Designing a nanobody against a Thermosipho melanesiensis DUF2007 protein

A binder at this site had to cover greasy isoleucine and leucine side chains on helices while accommodating the polar groups around them. Burying hydrocarbon is favorable, but burying an amide without a hydrogen-bond partner is costly. The target was the DUF2007 domain-containing protein from Thermosipho melanesiensis, possibly just one domain of it. Nothing was tested at the bench, so all structures and effects on binding are predictions.

Target sequence: MWKKLTEVDGEINAKIIEGLLKTNNIECVLEIVSEPFPKAYFGSSTFFAIYVKENDFEIAKNLINPNPI

Starting nanobody: QVQLQQSGGGLVQAGGSLRLSCAASGRTYSNLPIGWFRQAPGKEREFVGGIYGKNGFTTYADSVRGRFTISRDDAKATVYLQMNSLKPEDTAVYYCATDRNGNVPITQSDYLIWGQGTQVTVSS

Computed backbone of the complex, before any changes:
Amino acid sequence: MWKKLTEVDGEINAKIIEGLLKTNNIECVLEIVSEPFPKAYFGSSTFFAIYVKENDFEIAKNLINPNPI
Amino acid sequence: QVQLQQSGGGLVQAGGSLRLSCAASGRTYSNLPIGWFRQAPGKEREFVGGIYGKNGFTTYADSVRGRFTISRDDAKATVYLQMNSLKPEDTAVYYCATDRNGNVPITQSDYLIWGQGTQVTVSS
């Protein structure tokens, strides 16, 4: 069962999180959650949702946010 | 709070190499995630590359992949940007940045702590 880990702003941040998870042997799936808009109107921004398996959720969460406060 | 002090940079001929340093002080964290950015005159700041996590995962913008290498010396709390095969289009002010709490950035605004900037000029 896939569980949403987080949403990220932009392809660069999505690749950072994806790479970190894969390097730690955590399977993940990325989905686009918004379409890009013309630059002149809203700028260029793509948001991604990152999913991990339910059993990996807590480990993955700690990898990206080891210092929650 | 963590503070970032940059060093290195300067003027170099095309094809040359430079190494930039980003030293963390104050409240530091092991495996501090560091992103490198650059801004050329009249352009928006762009991501160059970064190093993240205990295993030192690195990623790079396509424009510098294969030419730039990021490394980390945890004993010195310092991250390096080794720039090889420099081109005039690499001319910019280079910045290192990190999250306030040492977490992996989710948005651009998560980079709250920035170094002072280092000018790199590549002449033809």
């Amino acid at each position: 069962m896939w569980k949403k880990l987080t949403e990220v702003d932009g392809e660069i941040n999505a690749k950072i999180i994806e790479g970190l998870l894969k390097t730690n042997n955590i399977e993940c799936v990325l989905e686009i959650v918004s379409e890009p808009f013309p630059k002149a109107y809203f700028g260029s921004s793509t948001f991604f949702a990152i999913y991990v398996k339910e059993n990996d959720f807590e480990i993955a969460k700690n990898l990206i946010n080891p210092n929650p406060i | 709070q963590v503070q970032l002090q940059q060093s290195g940079g300067g003027l170099v001929q095309a094809g040359g190499s430079l190494r930039l340093s980003c030293a963390a002080s104050g409240r530091t964290y092991s495996n501090l995630p560091i992103g490198w950015f650059r801004q050329a005159p009249g352009k928006e700041r762009e991501f160059v590359g970064g190093i993240y996590g205990k295993n030192g995962f690195t990623t790079y913008a396509d424009s510098v992949r294969g030419r730039f290498t990021i490394s980390r010396d945890d004993a010195k709390a310092t991250v390096y940007l080794q720039m090889n095969s420099l081109k005039p289009e690499d001319t910019a002010v280079y910045y290192c940045a990190t999250d306030r709490n040492g977490n992996v950035p989710i948005t651009q605004s998560d980079y709250l702590i920035w170094g002072q900037g280092t000018q790199v000029t590549v002449s033809s």

Numbering is sequential along each chain, rather than by an antibody scheme. Mutated residues always belong to the binder, and the residues they touch belong to the target. The starting nanobody, which bound in the model mainly through its CDR2 and CDR3 loops, served as the current lead at the outset.

The first design, Asn103Leu/Val104Leu/Ile106His, altered CDR3. Asn103 had hydrogen-bonded to Asn65 and Asn67, Val104 had packed against Ile17 and Ile64, and Ile106 against Val8. It underperformed in silico and could not be placed reliably on the target. Leucine cannot replace an amide's hydrogen bonds, which may have contributed.

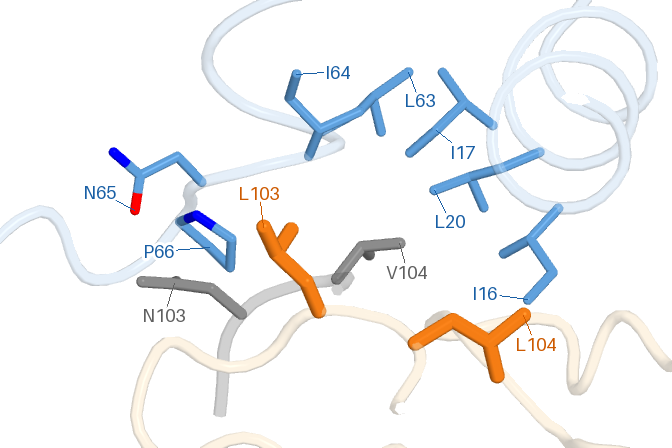
Asn103Leu and Val104Leu, overlaid on the earlier pose near target Ile17, Ile64 and Asn65, with old side chains gray, new ones orange and target residues blue. These views use one predicted model apiece and draw its polar contacts as dashes; the description keeps to bonds found in a majority of the models.

Tyr52Phe/Asn101Gly changed a CDR2 ring resting on Ile16 and a CDR3 residue whose backbone bonded to Asn67. This pair also underperformed, leaving the binding geometry uncertain. Either the missing hydroxyl or a floppier loop could have been responsible.

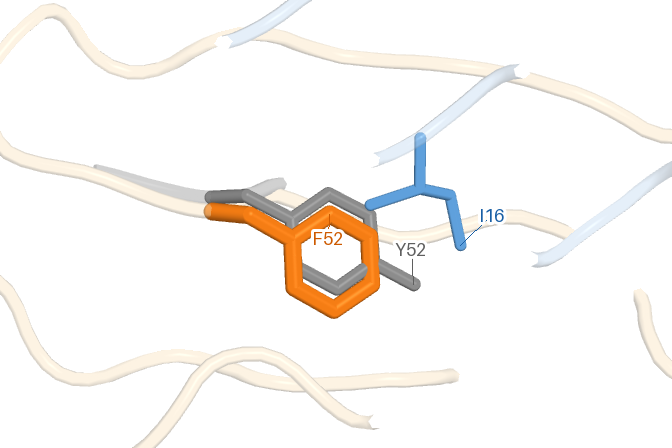
Tyr52Phe beside target Ile16.

In Tyr52Leu/Thr107Asp/Tyr111Glu, the tyrosine on Ile16 changed along with two CDR3 residues: Thr107, which lay against Asp9, and Tyr111, which grazed Ile16. The design underperformed the current lead and found no dependable pose. A new carboxylate beside Asp9 might have been repelled.

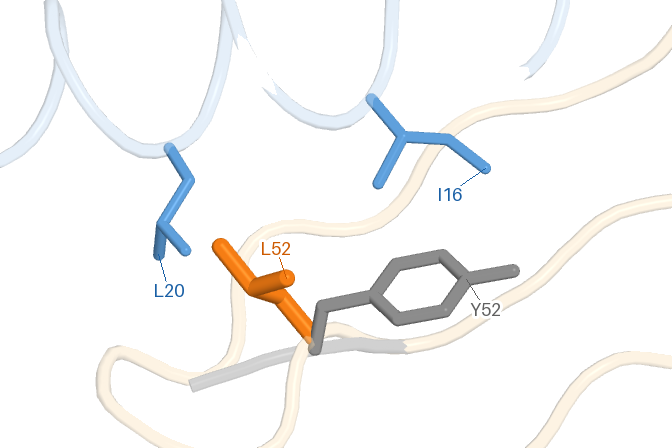
Tyr52Leu, overlaid on the earlier pose near target Ile16 and Leu20.

Thr107Leu changed only the residue against Asp9. It performed about the same in silico and was not kept. Leucine still touched Asp9, suggesting that extra hydrocarbon gained little at this polar spot.

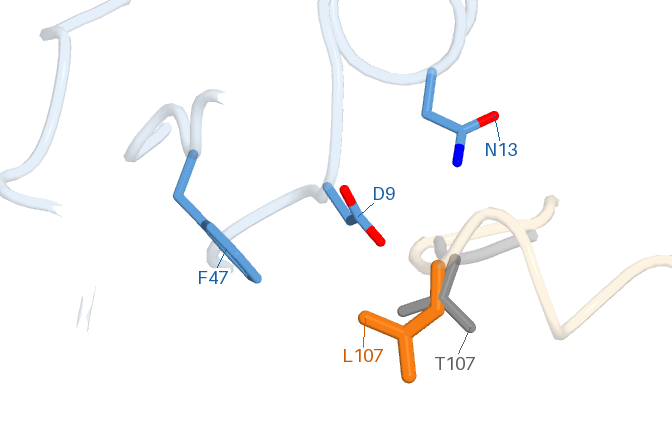
Thr107Leu with target Asp9, Asn13 and Phe47.

Tyr29Phe/Thr59Leu/Ile106Leu spanned all three loops. Tyr29 in CDR1 had rested on Asn67, Thr59 in CDR2 had brushed Ile16, and Ile106 had packed on Val8 with backbone bonds to Asp9 and Asn13. The combination outperformed the starting nanobody in silico and became the current lead. Phe29 stayed on Asn67, Leu59 reached Lys15, and Leu106 added Ile17 while keeping its earlier contacts. Broader nonpolar packing plausibly helped, though no single mutation could be credited.

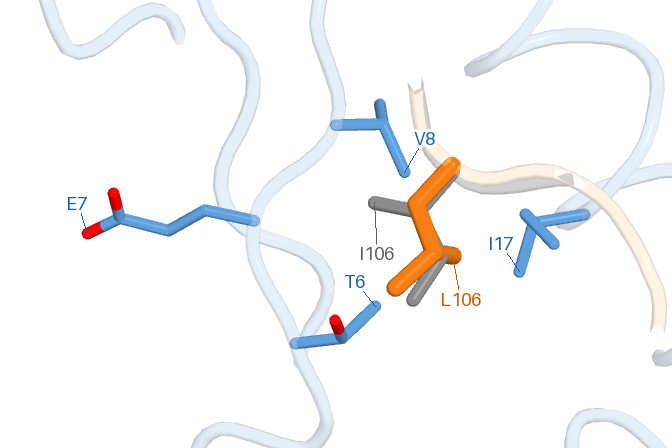
Ile106Leu with target Val8 and Ile17.

Next came Phe29Leu/Phe57Ser/Gln108Leu. Phe29 had touched Asn67, Phe57 in CDR2 had covered Ile16, Gly19 and Thr23, and Gln108 in CDR3 had skimmed Asn13. It underperformed by a wide margin, with no trustworthy complex. Glycine leaves a flat patch on a helix, which a ring probably covers better than a small serine.

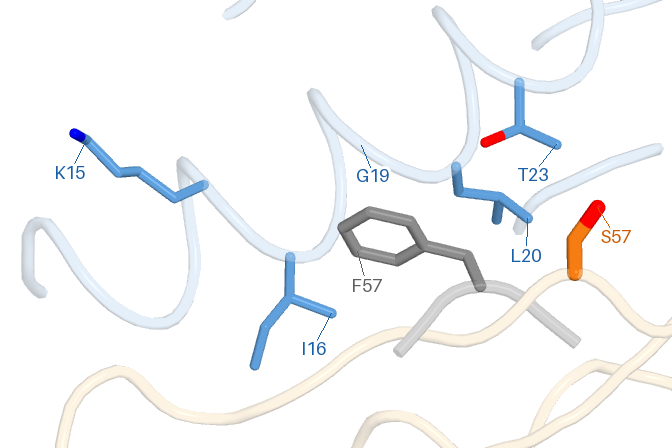
Phe57Ser near target Ile16, Gly19 and Thr23.

Phe29Ile/Asn103Asp/Leu106Val replaced the ring on Asn67, the amide bonded to Asn65 and Asn67, and the leucine on Val8 and Ile17. The result underperformed, and its placement was unresolved. Aspartate lacks asparagine's donor group and valine has less reach than leucine, so either may have mattered.

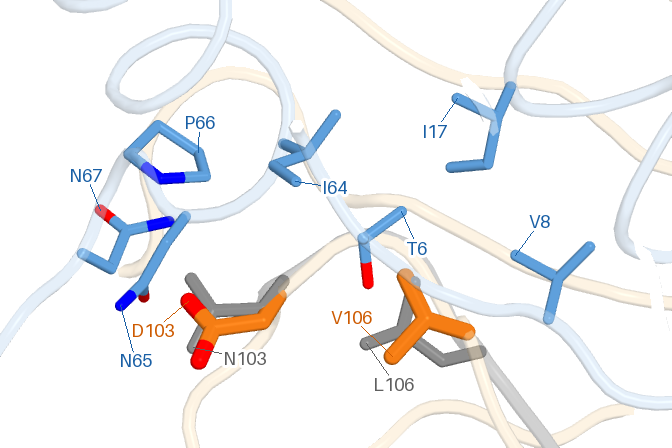
Leu106Val and Asn103Asp near target Val8, Ile17, Asn65 and Asn67.

Leu59Thr/Leu106Ile/Thr107Leu restored two starting residues, where leucines had touched Lys15, Val8 and Ile17, and again changed the threonine on Asp9. It underperformed in silico without settling into a clear pose. Since Thr107Leu alone had been neutral, at least one of the reverted leucines was probably useful.

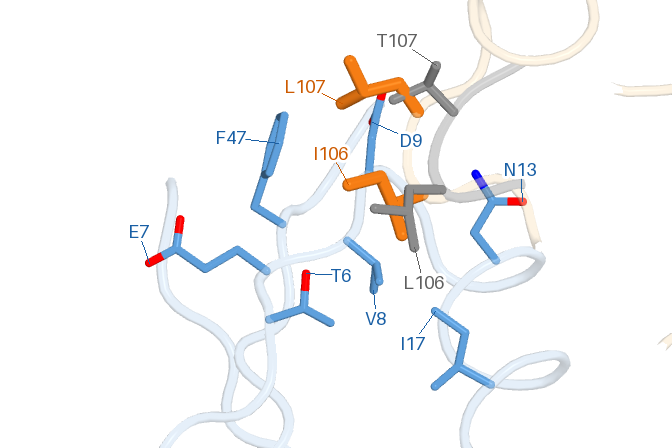
Leu106Ile and Thr107Leu near target Val8, Asp9 and Ile17.

Phe57Tyr/Leu59Val added a hydroxyl to the ring over Ile16, Gly19 and Thr23 and shortened the side chain on Lys15. The current lead outperformed this design. Tyr57 kept Gly19 and Thr23 but lost Ile16, while Val59 traded Lys15 for Ile16. Together they seemed to cover less of the helix.

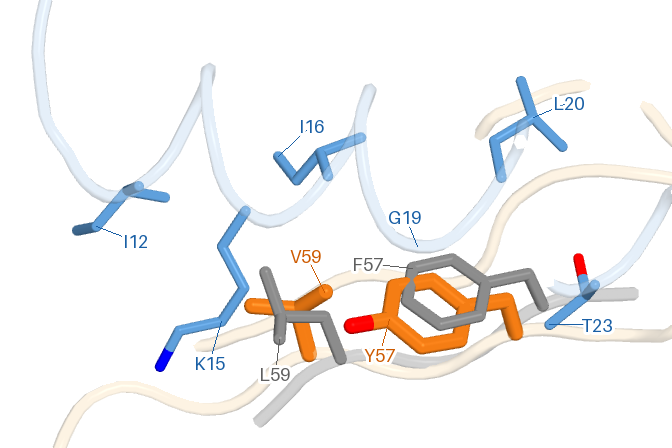
Phe57Tyr and Leu59Val with target Lys15, Ile16, Gly19 and Thr23.

Tyr52Leu/Pro105Tyr removed the ring on Ile16 and a CDR3 proline lightly touching Asn13 and Ile17. It underperformed badly, and no credible arrangement emerged. Proline restricts the backbone, so losing it may have disturbed the loop.

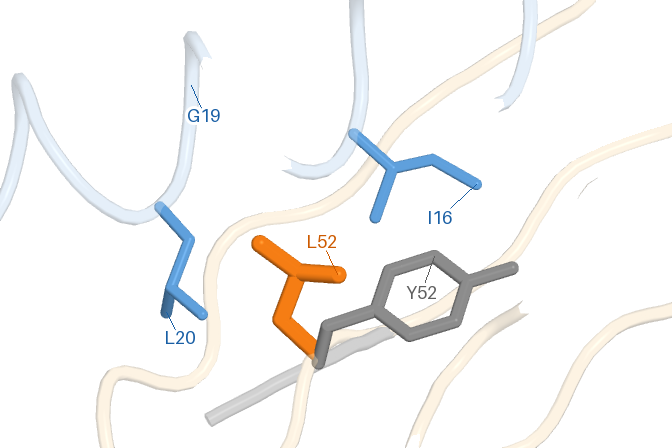
Tyr52Leu, overlaid on the earlier pose near target Ile16, Gly19 and Leu20.

Gly53Thr/Asn101Thr put threonines at a CDR2 glycine grazing Leu20 and at the residue whose backbone bonded to Asn67. Again the design underperformed heavily and its pose was uncertain. Branching near the backbone might have strained either loop.

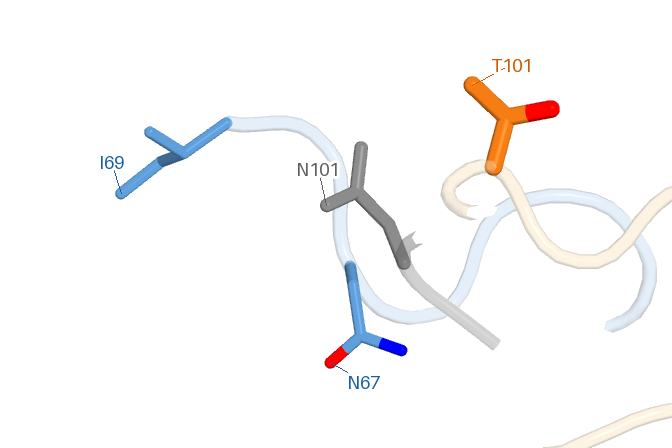
Asn101Thr, overlaid on the earlier pose near target Asn67 and Ile69.

Tyr52Ile changed only the residue on Ile16. It greatly underperformed in silico, with no reliable placement. This single mutation suggested that hydrophobicity was insufficient here, and that tyrosine's flat shape, its hydroxyl or both were needed.

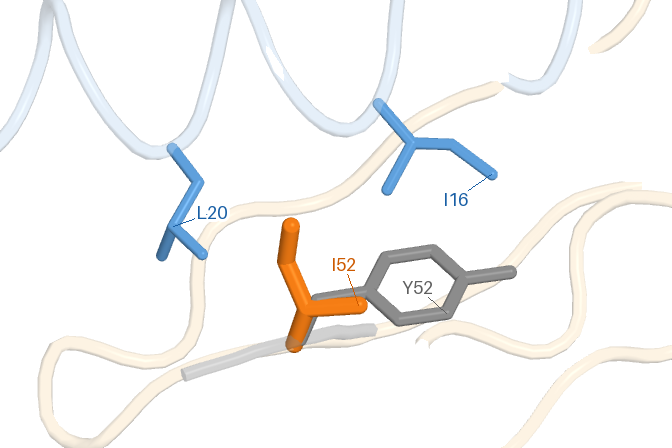
Tyr52Ile, overlaid on the earlier pose near target Ile16 and Leu20.

Leu106Phe enlarged the side chain on Val8 and Ile17, at a position with backbone bonds to Asp9 and Asn13. It outperformed the current lead and replaced it. Yet Phe106 made no persistent target contact. Binder Val104 gained Leu20 but stopped packing on Ile64, binder Pro105 gained Val8 and Asn13, and hydrogen bonds to target Asn24 and Asn65 vanished. The loop apparently shifted, but these contacts did not clearly explain the gain.

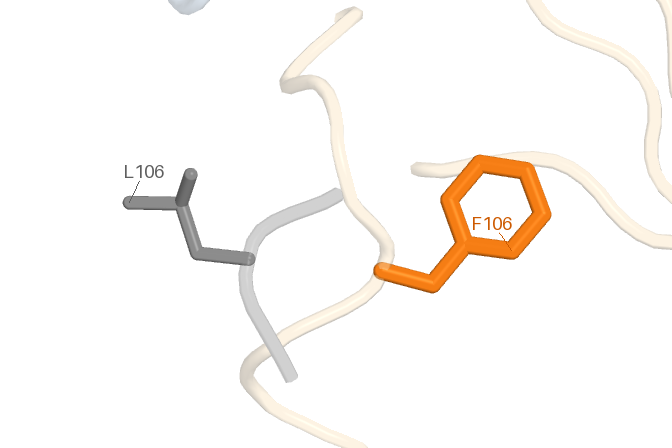
Leu106Phe, with the old binder overlaid on the new pose and no target residue close enough to draw.

Val104Ile/Gln108Gly followed. Val104 had packed on Ile17 and Leu20 and shared a backbone bond with Ile64, whereas Gln108 had no lasting contact. This design outperformed the current lead by a large margin and was carried forward. Ile104 packed on Leu20 and Ile64, and Gly108 stayed clear of the target. Binder Asn103 regained Asn67 and Phe106 reached Val8, while Pro105 lost its contacts. Isoleucine may have filled the nonpolar patch better, or glycine may have let the loop settle.

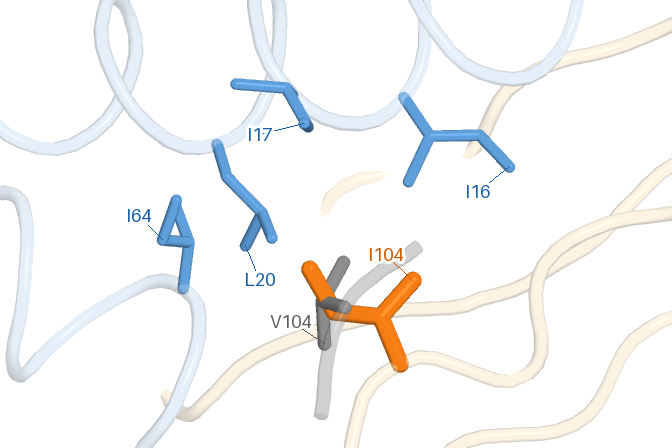
Val104Ile with target Ile17, Leu20 and Ile64.

Gly53Ser/Phe57Arg altered the glycine near Leu20 and the ring across Ile16, Gly19 and Thr23. It underperformed severely in silico and could not be positioned with confidence. A flexible, charged arginine probably suited that flat patch poorly, and serine may have crowded the loop.

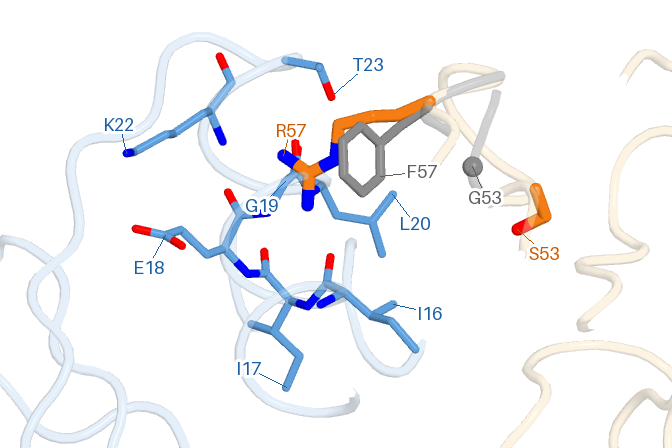
Phe57Arg and Gly53Ser, overlaid on the earlier pose near target Ile16, Gly19, Leu20 and Thr23.

Tyr52Phe/Asn55Lys/Phe57Val reworked CDR2, where Tyr52 now touched Ile16 and Leu20, Asn55 bonded to the Thr23 backbone, and Phe57 lay along the same helix. The current lead far outperformed it, and its pose remained doubtful. Packing and a hydrogen bond may have been sacrificed together.

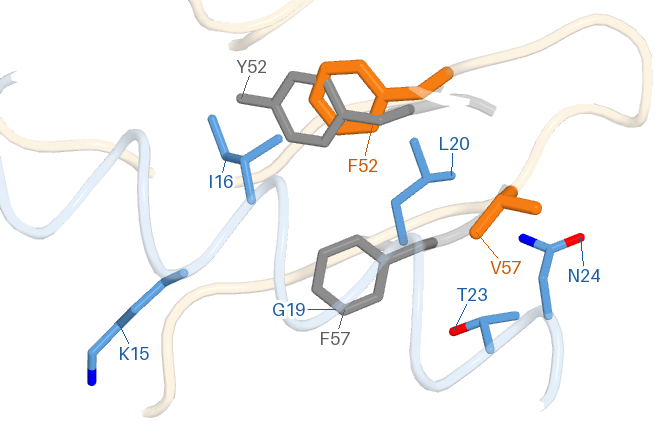
Phe57Val and Tyr52Phe near target Ile16, Gly19, Leu20 and Thr23.

Tyr52Val/Asn101Ser shrank the residue on Ile16 and Leu20 and the one with a backbone bond to Asn67. This too underperformed sharply, yielding no convincing complex. Valine likely shared the shortcomings of isoleucine at position 52, although serine's part was unknown.

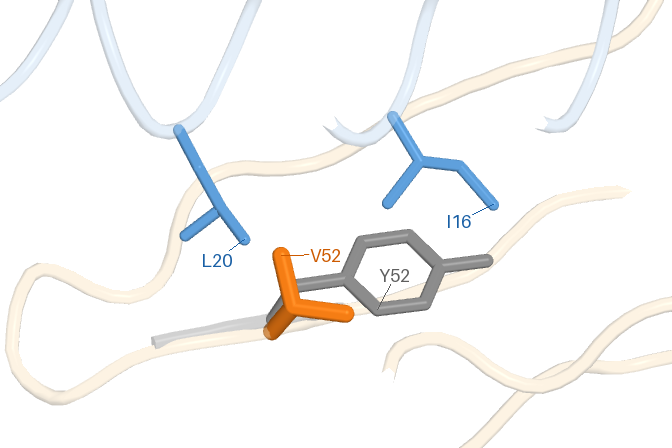
Tyr52Val, overlaid on the earlier pose near target Ile16 and Leu20.

Leu59Asn/Asn103Asp/Ile104Thr changed the leucine on Lys15 and Ile16, the amide bonded to the Asn67 backbone, and the isoleucine on Leu20 and Ile64. It strongly underperformed in silico, with its orientation undetermined. Polar groups facing greasy surfaces probably paid for shedding water without finding partners.

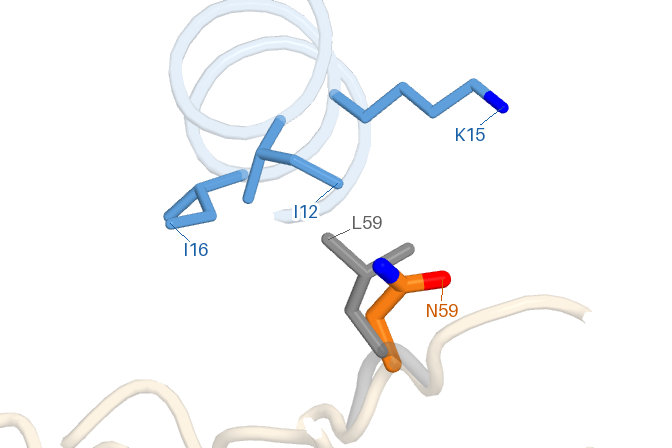
Leu59Asn, overlaid on the earlier pose near target Ile12, Lys15 and Ile16.

Phe106Thr replaced a ring that by now packed on Val8, Asn13 and Ile17. The current lead outperformed it by far. Thr106 kept Val8 and formed a backbone bond with Asp9, but missed Asn13 and Ile17. Binder Asn103 moved from Asn67 to Asn65, Ile104 gained Ile17, and Thr107 lost Ile12. A large nonpolar side chain here apparently helped seat the whole loop.

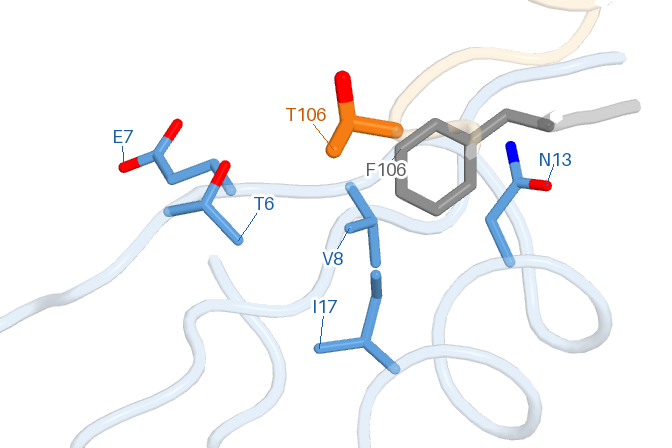
Phe106Thr, with the old binder overlaid on the new pose, near target Val8, Asn13 and Ile17.

The best design overall carried Tyr29Phe/Thr59Leu/Val104Ile/Ile106Phe/Gln108Gly. It far outperformed the starting nanobody in silico, and its interface was predicted with confidence.

Final nanobody: QVQLQQSGGGLVQAGGSLRLSCAASGRTFSNLPIGWFRQAPGKEREFVGGIYGKNGFTLYADSVRGRFTISRDDAKATVYLQMNSLKPEDTAVYYCATDRNGNIPFTGSDYLIWGQGTQVTVSS

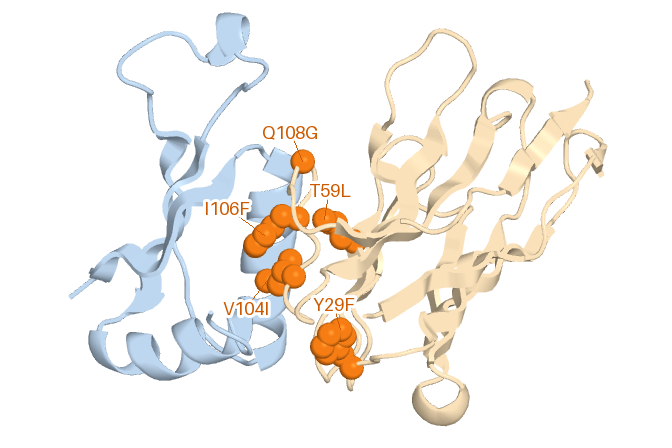
The final complex, with the target pale blue, the binder pale orange and side chains that differ from the start as orange spheres.

The predictions favored covering the target's helical face with large, mostly nonpolar side chains: binder Tyr52 on Ile16 and Leu20, Phe57 over Ile16, Gly19 and Thr23, and Leu59 against Lys15 and Ile16. In CDR3 they favored Ile104 against Leu20 and Ile64, and Phe106 against Val8, Asn13 and Ile17, while the binder's framework Phe47 covered Ile12. Hydrogen bonds ringed this core, from binder Asn55 to the Thr23 backbone, from Asn101 and Asn103 to Asn67, and from Thr107 to Asn13.

The clearest things to avoid, each tested alone, were isoleucine in place of binder Tyr52 and threonine in place of Phe106. Evidence from combined mutations was weaker, but it argued against losing the ring at binder position 57, making 59 or 104 polar, enlarging Gly53, or replacing the asparagines that face target Asn67.